Engineer: The target is a flavin reductase like domain-containing protein, with this sequence: MEFNTNIFDQYDKKWALLTAGDKSNFNTMTISWGGLGTIWNKPVATVYVRTSRYTHEFMDNNEYFTVSFYPEEYKKTLGVLGSKSGRDMDKMNESGLNPKEVEHGMTFAEAEVTLVCRKLMCQPLEPSNMNPDIAEQFYGKEAQHDMYIGEVVGII

The starting design is a 65-residue minibinder: LKYTYEEALEIAEEQGIFQVFLDMRDEVEHSEEFKDYTDEELEEVVHIRLEDFIERNEKLGLLRQ

Modelled complex:
């Protein structure tokens, strides 16, 4: 599978789903921030999850996570799904997305691309290490993000 | 409020801060303080918080063009 995209456009304008867990217990959240790159001689995905998000627990408790990308026509669906707690399975089932099991995790059948990621690192983003404008803007009254870096071990 | 809920969501999307809205809603929906609120009451809490975030950033000149 080849994945070739403008990642800035993909995240900012089309969003994505971050999913952790297995078919018996998984959680997903819509994300509009993230990255792709290389470090430690590996292709990696970077995701950011506030410590206040329910998905944060699933990210911490699972070795793998997935990032899935969708055709632009699914943006409204992602907006609705992102507006729902992972604890509200009725709303998730009504989203029109069909959960799909992959090696090491979950995605959705409607995904154009799914990155299967093995967690390598979790690092809190410390506001004291940020440009002061960014720290005040995004963390003045809000919970911190943890940054997760995962090795892309599959592209489906 | 200066913006309707829908207008605030549009601003959040245009400003690249939709993630902030998503985080706020998740926090409110799972909050013990608001556990007995209706969906409409939860939406109003999120609306107020998002409006405050937008106004704070407007006043500081931190919204992107």
């Amino acid at each position: 599978m080849e994945f070739n995209t403008n990642i800035f456009d993909q995240y900012d304008k089309k969003w994505a789903l971050l999913t952790a867990g297995d078919k018996s217990n998984f959680n997903t959240m819509t994300i509009s921030w993230g990255g792709l790159g290389t470090i430690w001689n590996k292709p990696v995905a970077t995701v950011y999850v506030r410590t206040s998000r329910y998905t944060h627990e699933f990210m911490d408790n699972n070795e793998y996570f997935t990032v899935s990308f969708y055709p632009e026509e699914y943006k409204k669906t992602l907006g609705v799904l992102g507006s729902k707690s992972g604890r509200d399975m009725d709303k998730m089932n009504e989203s029109g997305l069909n959960p799909k099991e992959v090696e090491h995790g979950m995605t959705f059948a409607e995904a154009e691309v799914t990155l299967v990621c093995r967690k390598l690192m979790c690092q809190p983003l410390e506001p004291s290490n940020m440009n002061p404008d960014i720290a005040e803007q995004f963390y003045g009254k809000e919970a911190q993000h943890d940054m997760y870096i995962g090795e892309v071990v599959g592209i489906i | 409020l200066k913006y309707t809920y829908e207008e605030a969501l549009e601003i959040a999307e245009e400003q690249g801060i939709f993630q902030v809205f998503l985080d706020m809603r998740d926090e409110v929906e799972h909050s013990e303080e608001f556990k007995d609120y209706t969906d409409e009451e939860l939406e109003e809490v999120v609306h107020i918080r998002l409006e405050d975030f937008i106004e704070r950033n407007e006043k500081l000149g931190l919204l992107r063009q």

Where does it sit?

Analyst: Binder helix 2 runs across the site, from target W15, W33 and F138 to target R50, R53, Y54 and the stretch around G82. Helix 3 meets target E136 through E142, and helix 1 reaches target W15 and K75. All structures and binding changes here are computed predictions, not measurements. Each mutant is made from, and compared with, the best design so far, called the template.

Engineer: What does R25N do in helix 2?

Analyst: It is expected to be neutral, so the template stays. Arginine hydrogen-bonds to the backbone of target G82 and S83. The shorter asparagine keeps the G82 bond and still rests against S83. Hydrogen bonds are both gained and lost elsewhere, perhaps evening out.

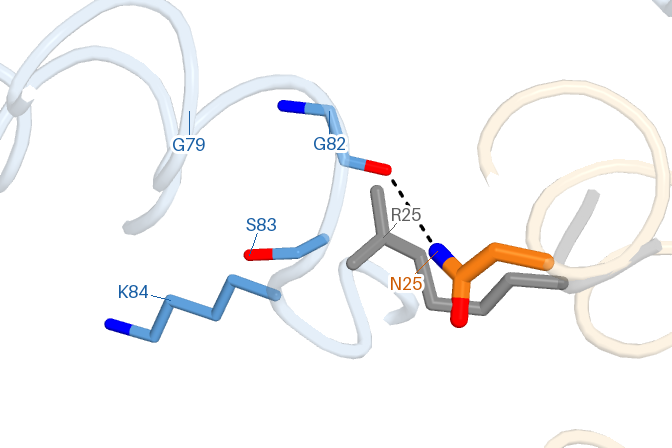
R25N beside target G79, G82, S83 and K84, with the old side chain gray, the new one orange and target residues blue. Here and below, any dashes link polar atoms that lie close in one sampled model; the text counts only contacts that most of the models share.

Engineer: And L22S with D23K, in the same helix?

Analyst: That pair is expected to hurt badly. Binder L22 lies against target T30 and G82, while binder D23 forms salt bridges with target R50 and R53. The mutant cannot be placed reliably, so its contacts are unknown. Lysine probably repels the arginines and serine offers less packing surface, but this mutant cannot separate the effects.

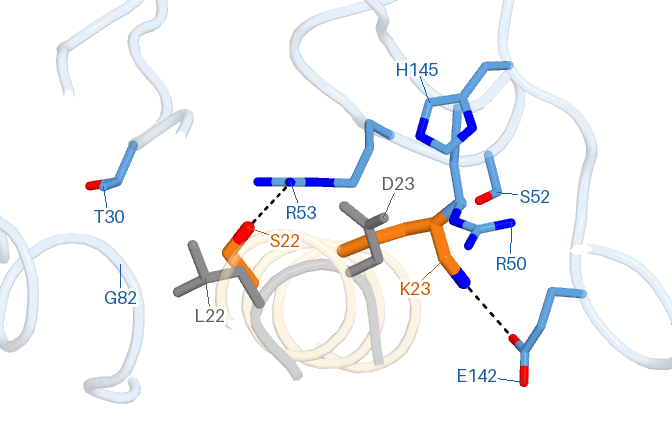
L22S and D23K with target T30, R50, R53 and G82.

Engineer: What about M24F in helix 2 with F53Y in helix 3?

Analyst: Together they are expected to help, and both enter the template. Binder M24 has no stable target contact, and phenylalanine there only grazes target E142. At binder position 53, tyrosine keeps a ring against target Q137 and E142, gives up F138, and adds a hydrogen bond to the Q137 backbone, something its hydroxyl makes possible. Binder R56 also gains a bond to that backbone, although some contacts with target W33 and a salt bridge to target K141 go. The new bonds may explain the gain, but neither mutation is tested alone.

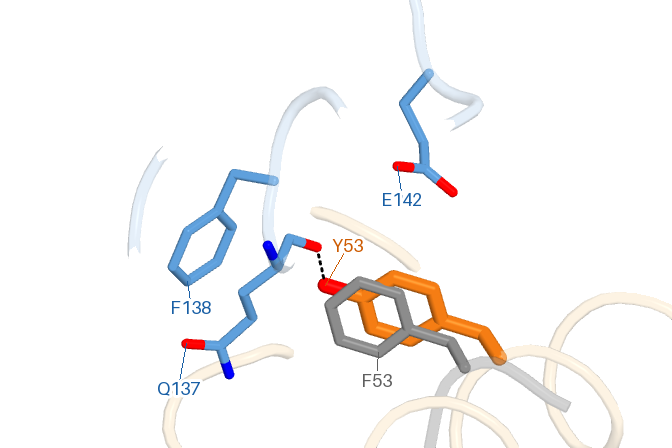
F53Y with target Q137, F138 and E142.

Engineer: How does R56N fare in helix 3?

Analyst: It is expected to hurt. Arginine forms salt bridges with target E136 and E142 and hydrogen-bonds to the backbone of target E136 and Q137. Asparagine holds no lasting contact, presumably lacking the reach and charge for this acidic patch. Binder Y53 and L60 lose some packing too.

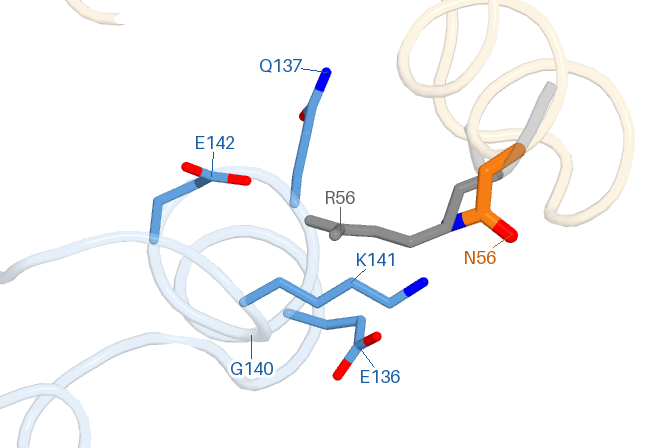
R56N with target E136, Q137, K141 and E142.

Engineer: What of F18V, early in helix 2?

Analyst: This mutation is expected to hurt. Phenylalanine rests on target W15, and valine keeps that contact while adding target S32. However, binder E13 leaves W15, and binder Q19 and N57 lose hydrogen bonds to target T30 and Q137, respectively. A small, branched side chain may support the surrounding interface less well.

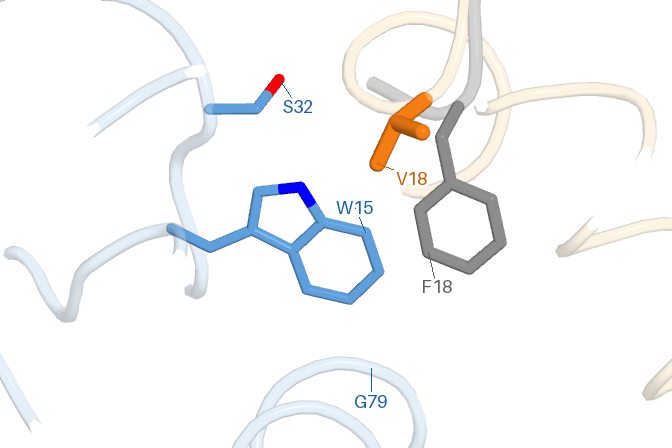
F18V with target W15, S32 and G79.

Engineer: And D26T, further along that helix?

Analyst: It is expected to hurt a great deal. Aspartate makes a salt bridge with target R53 and a hydrogen bond to the backbone of target Y54. Threonine still touches and hydrogen-bonds to R53, but loses the charge pairing and the Y54 bond. A neutral hydroxyl seems a poor substitute for the carboxylate.

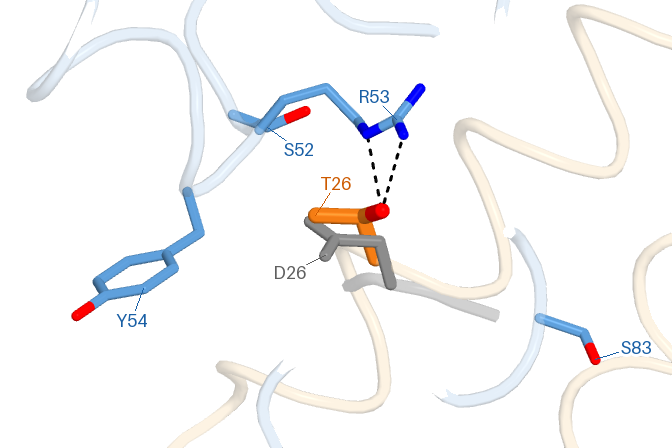
D26T with target S52, R53, Y54 and S83.

Engineer: Suppose F18L comes with Y53N?

Analyst: The combination is expected to hurt severely. Leucine preserves the contact with target W15. Asparagine loses the tyrosine's packing and hydrogen bond at target Q137 and only brushes target E142. Losing that ring is a plausible cause, though the leucine may contribute.

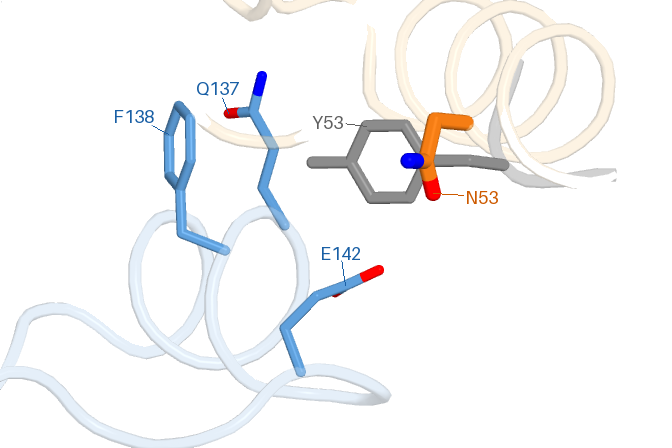
Y53N with target Q137, F138 and E142.

Engineer: What does F18W do?

Analyst: Tryptophan is expected to hurt. It lies against target W15 just as phenylalanine does, and no other contact changes, so the contacts do not explain this result.

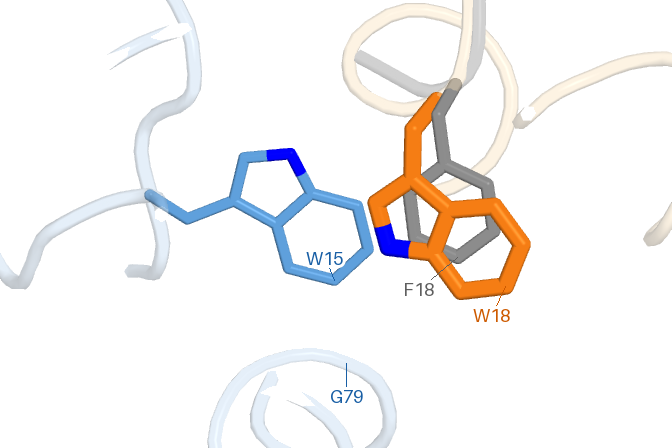
F18W with target W15 and G79.

Engineer: How about V20D in helix 2?

Analyst: That is expected to hurt. Valine sits against target F138. Aspartate keeps the contact and gains a salt bridge with target R50, but binder I17 comes away from F138. The lost packing and the cost of putting a charge beside an aromatic ring may outweigh the new bridge.

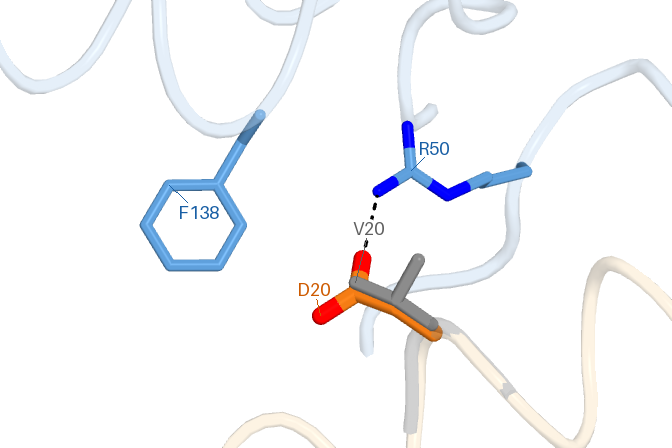
V20D with target R50 and F138.

Engineer: And Y53L?

Analyst: Leucine there is expected to hurt. Where tyrosine fits against target Q137 and E142, leucine only skims them, and its side chain cannot bond to the Q137 backbone. Binder F24 and N57 pick up packing nearby, apparently too little to compensate. Hydrophobicity alone seems insufficient at this position.

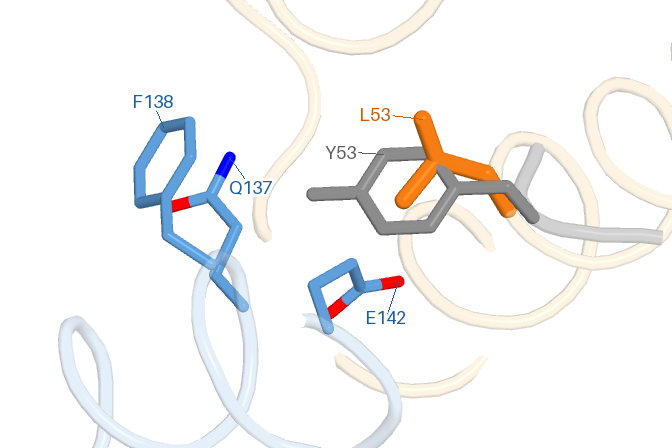
Y53L with target Q137, F138 and E142.

Engineer: What happens with E27Q in helix 2 plus R56M?

Analyst: They are expected to hurt greatly. Binder E27 hydrogen-bonds to target S52, whereas glutamine makes only glancing contact with target S52 and E142. Methionine is long but uncharged, and keeps none of the arginine's salt bridges or backbone bonds. Both sites lose contacts, so the blame cannot be assigned to one.

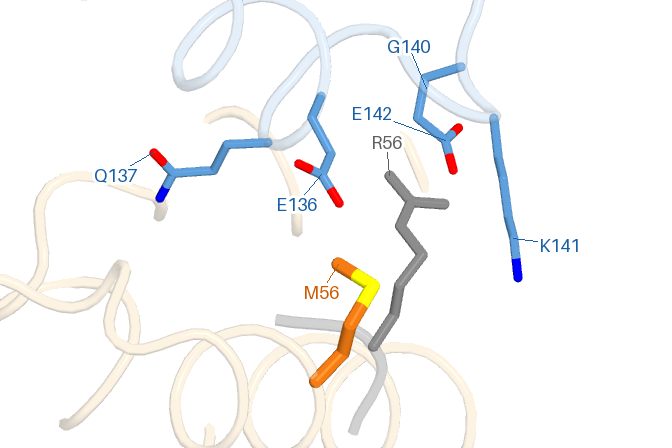
R56M with target E136, Q137, K141 and E142.

Engineer: And D26M with E27T?

Analyst: These are expected to hurt badly. In the template, the two acids engage target S52, R53 and Y54. The mutant has no dependable modelled placement. Removing adjacent negative charges beside a target arginine is a likely reason, though there are no new contacts to check that against.

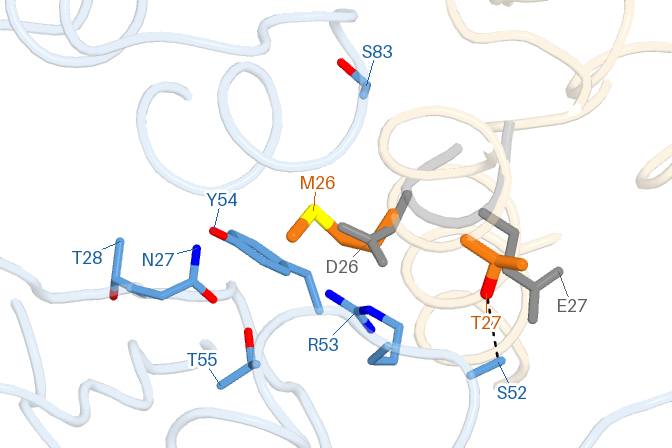
D26M and E27T with target S52, R53, Y54 and S83.

Engineer: What about E29Q, late in helix 2?

Analyst: It is expected to help, and it joins the template. The glutamate it replaces scarcely reaches target K84. Glutamine settles against target S83 and K84 and hydrogen-bonds to the backbone of target G82 and K84. Its amide can donate hydrogen bonds to backbone carbonyls, which a carboxylate cannot, and that may be why it suits this stretch. Binder R25 also gains a bond to the backbone of target L81, while binder D39 and L42 close against K84.

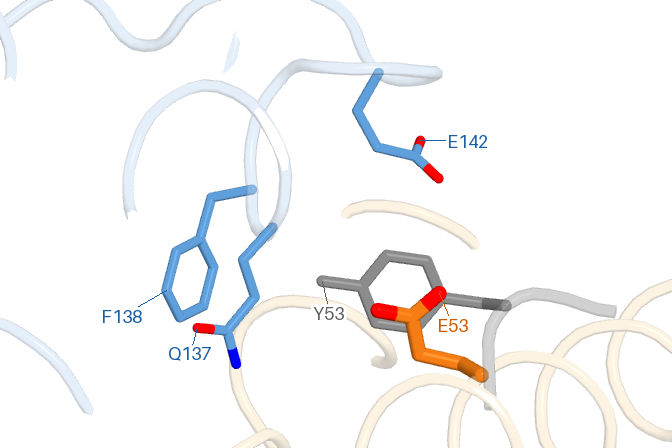
Y53E with target Q137, F138 and E142.

Engineer: Before E29Q joins the template, there is also the mutant F18V with Y53E. How does it compare with the template carrying only M24F and F53Y?

Analyst: It is expected to hurt severely, and is dropped. No trustworthy arrangement emerges to replace binder F18 on target W15 and binder Y53 on target Q137 and E142. F18V alone does less harm, which suggests the glutamate adds to the damage, perhaps by removing the ring and placing an acid near target E142. E29Q is therefore made on that same template, and is carried forward from here.

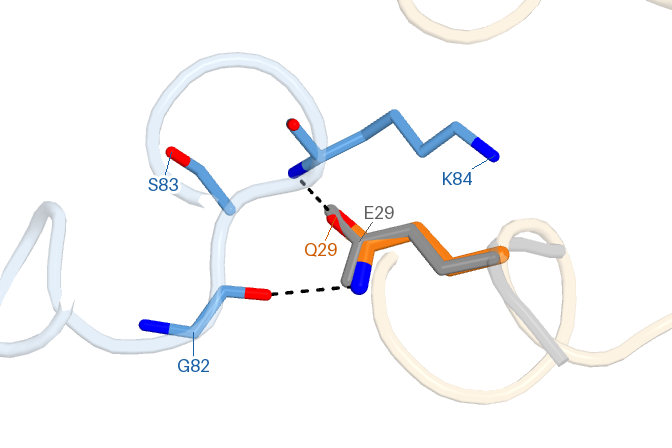
E29Q with target G82, S83 and K84.

Engineer: What does D23K do alone?

Analyst: It is expected to hurt greatly. Aspartate pairs with target R50 and R53, and with lysine the binder has no reliable placement. Charge repulsion is the likely cause. Binder L22 is intact here, so the reversal is enough by itself for a large predicted loss.

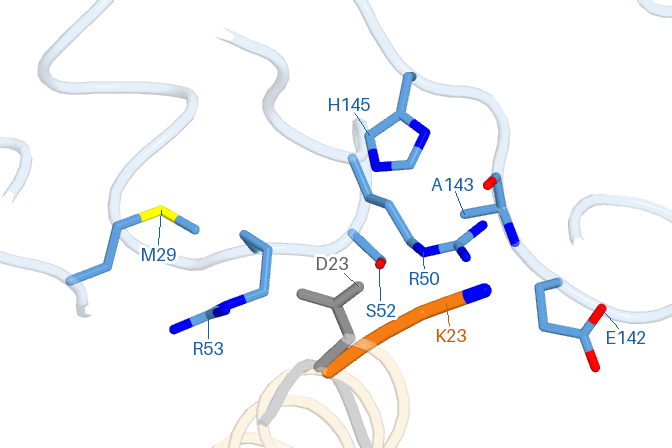
D23K, laid onto the earlier design's pose, with target R50, S52, R53 and E142.

Engineer: And D26E with H30Y, both in helix 2?

Analyst: The pair is expected to hurt a great deal. Glutamate retains the salt bridge with target R53 and the backbone bond to target Y54, and tyrosine lies against Y54 as histidine does. Nearby, binder Q29 and L42 lose their hold on target K84, though Q29 finds other hydrogen bonds. The larger side chains may shift this end of the helix, but the contacts explain the size of the loss poorly, and neither mutation is isolated.

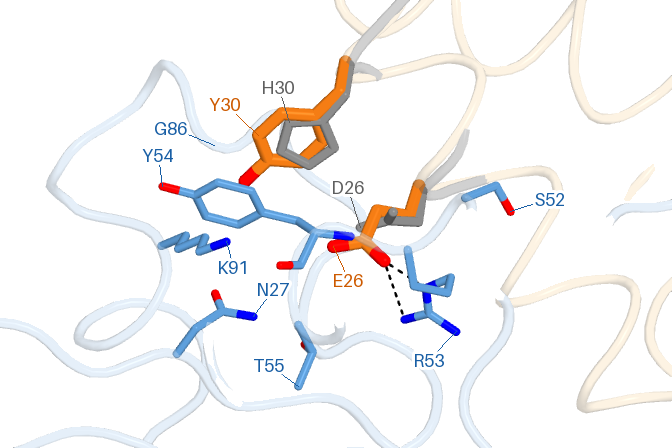
D26E and H30Y with target S52, R53, Y54 and G86.

Engineer: Which design comes out best?

Analyst: The one carrying M24F, E29Q and F53Y, which has a confidently modelled interface and is predicted to bind far better than the start: LKYTYEEALEIAEEQGIFQVFLDFRDEVQHSEEFKDYTDEELEEVVHIRLEDYIERNEKLGLLRQ

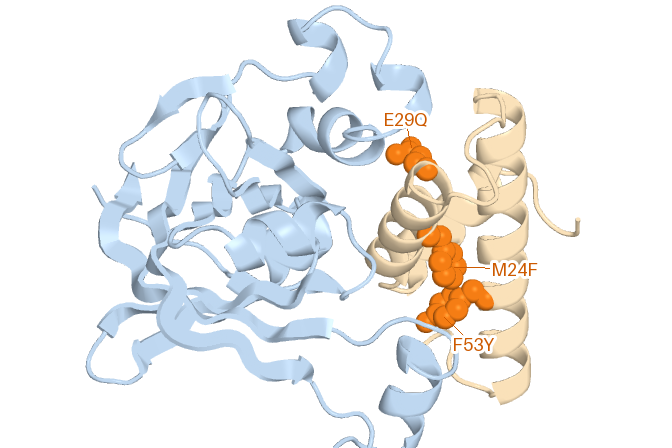
The final complex, with the target pale blue, the binder pale orange and side chains that differ from the start as orange spheres.

Engineer: So what does this target want from a binder?

Analyst: The predictions favor aspartates at binder positions 23 and 26, facing the target's R50 and R53 patch, and glutamine at 29 to bond with the backbone around target G82 and K84. In helix 3 they favor tyrosine at 53 against target Q137, introduced alongside phenylalanine at 24, and arginine at 56 to reach target E136 and E142. Binder F18 on target W15 and binder V20 on target F138 do better than the replacements tried, while position 25 tolerates asparagine. Binder L22, E27 and H30 also make contacts, but are changed only in pairs, so their individual worth is uncertain.

The predictions disfavor a positive charge at 23, losing the acid at 26, an acid at 20, and removing the ring at 53 or the long cation at 56. They also caution against judging by contacts alone, since a mutant can keep its partners, or even gain a salt bridge, and still be expected to bind worse.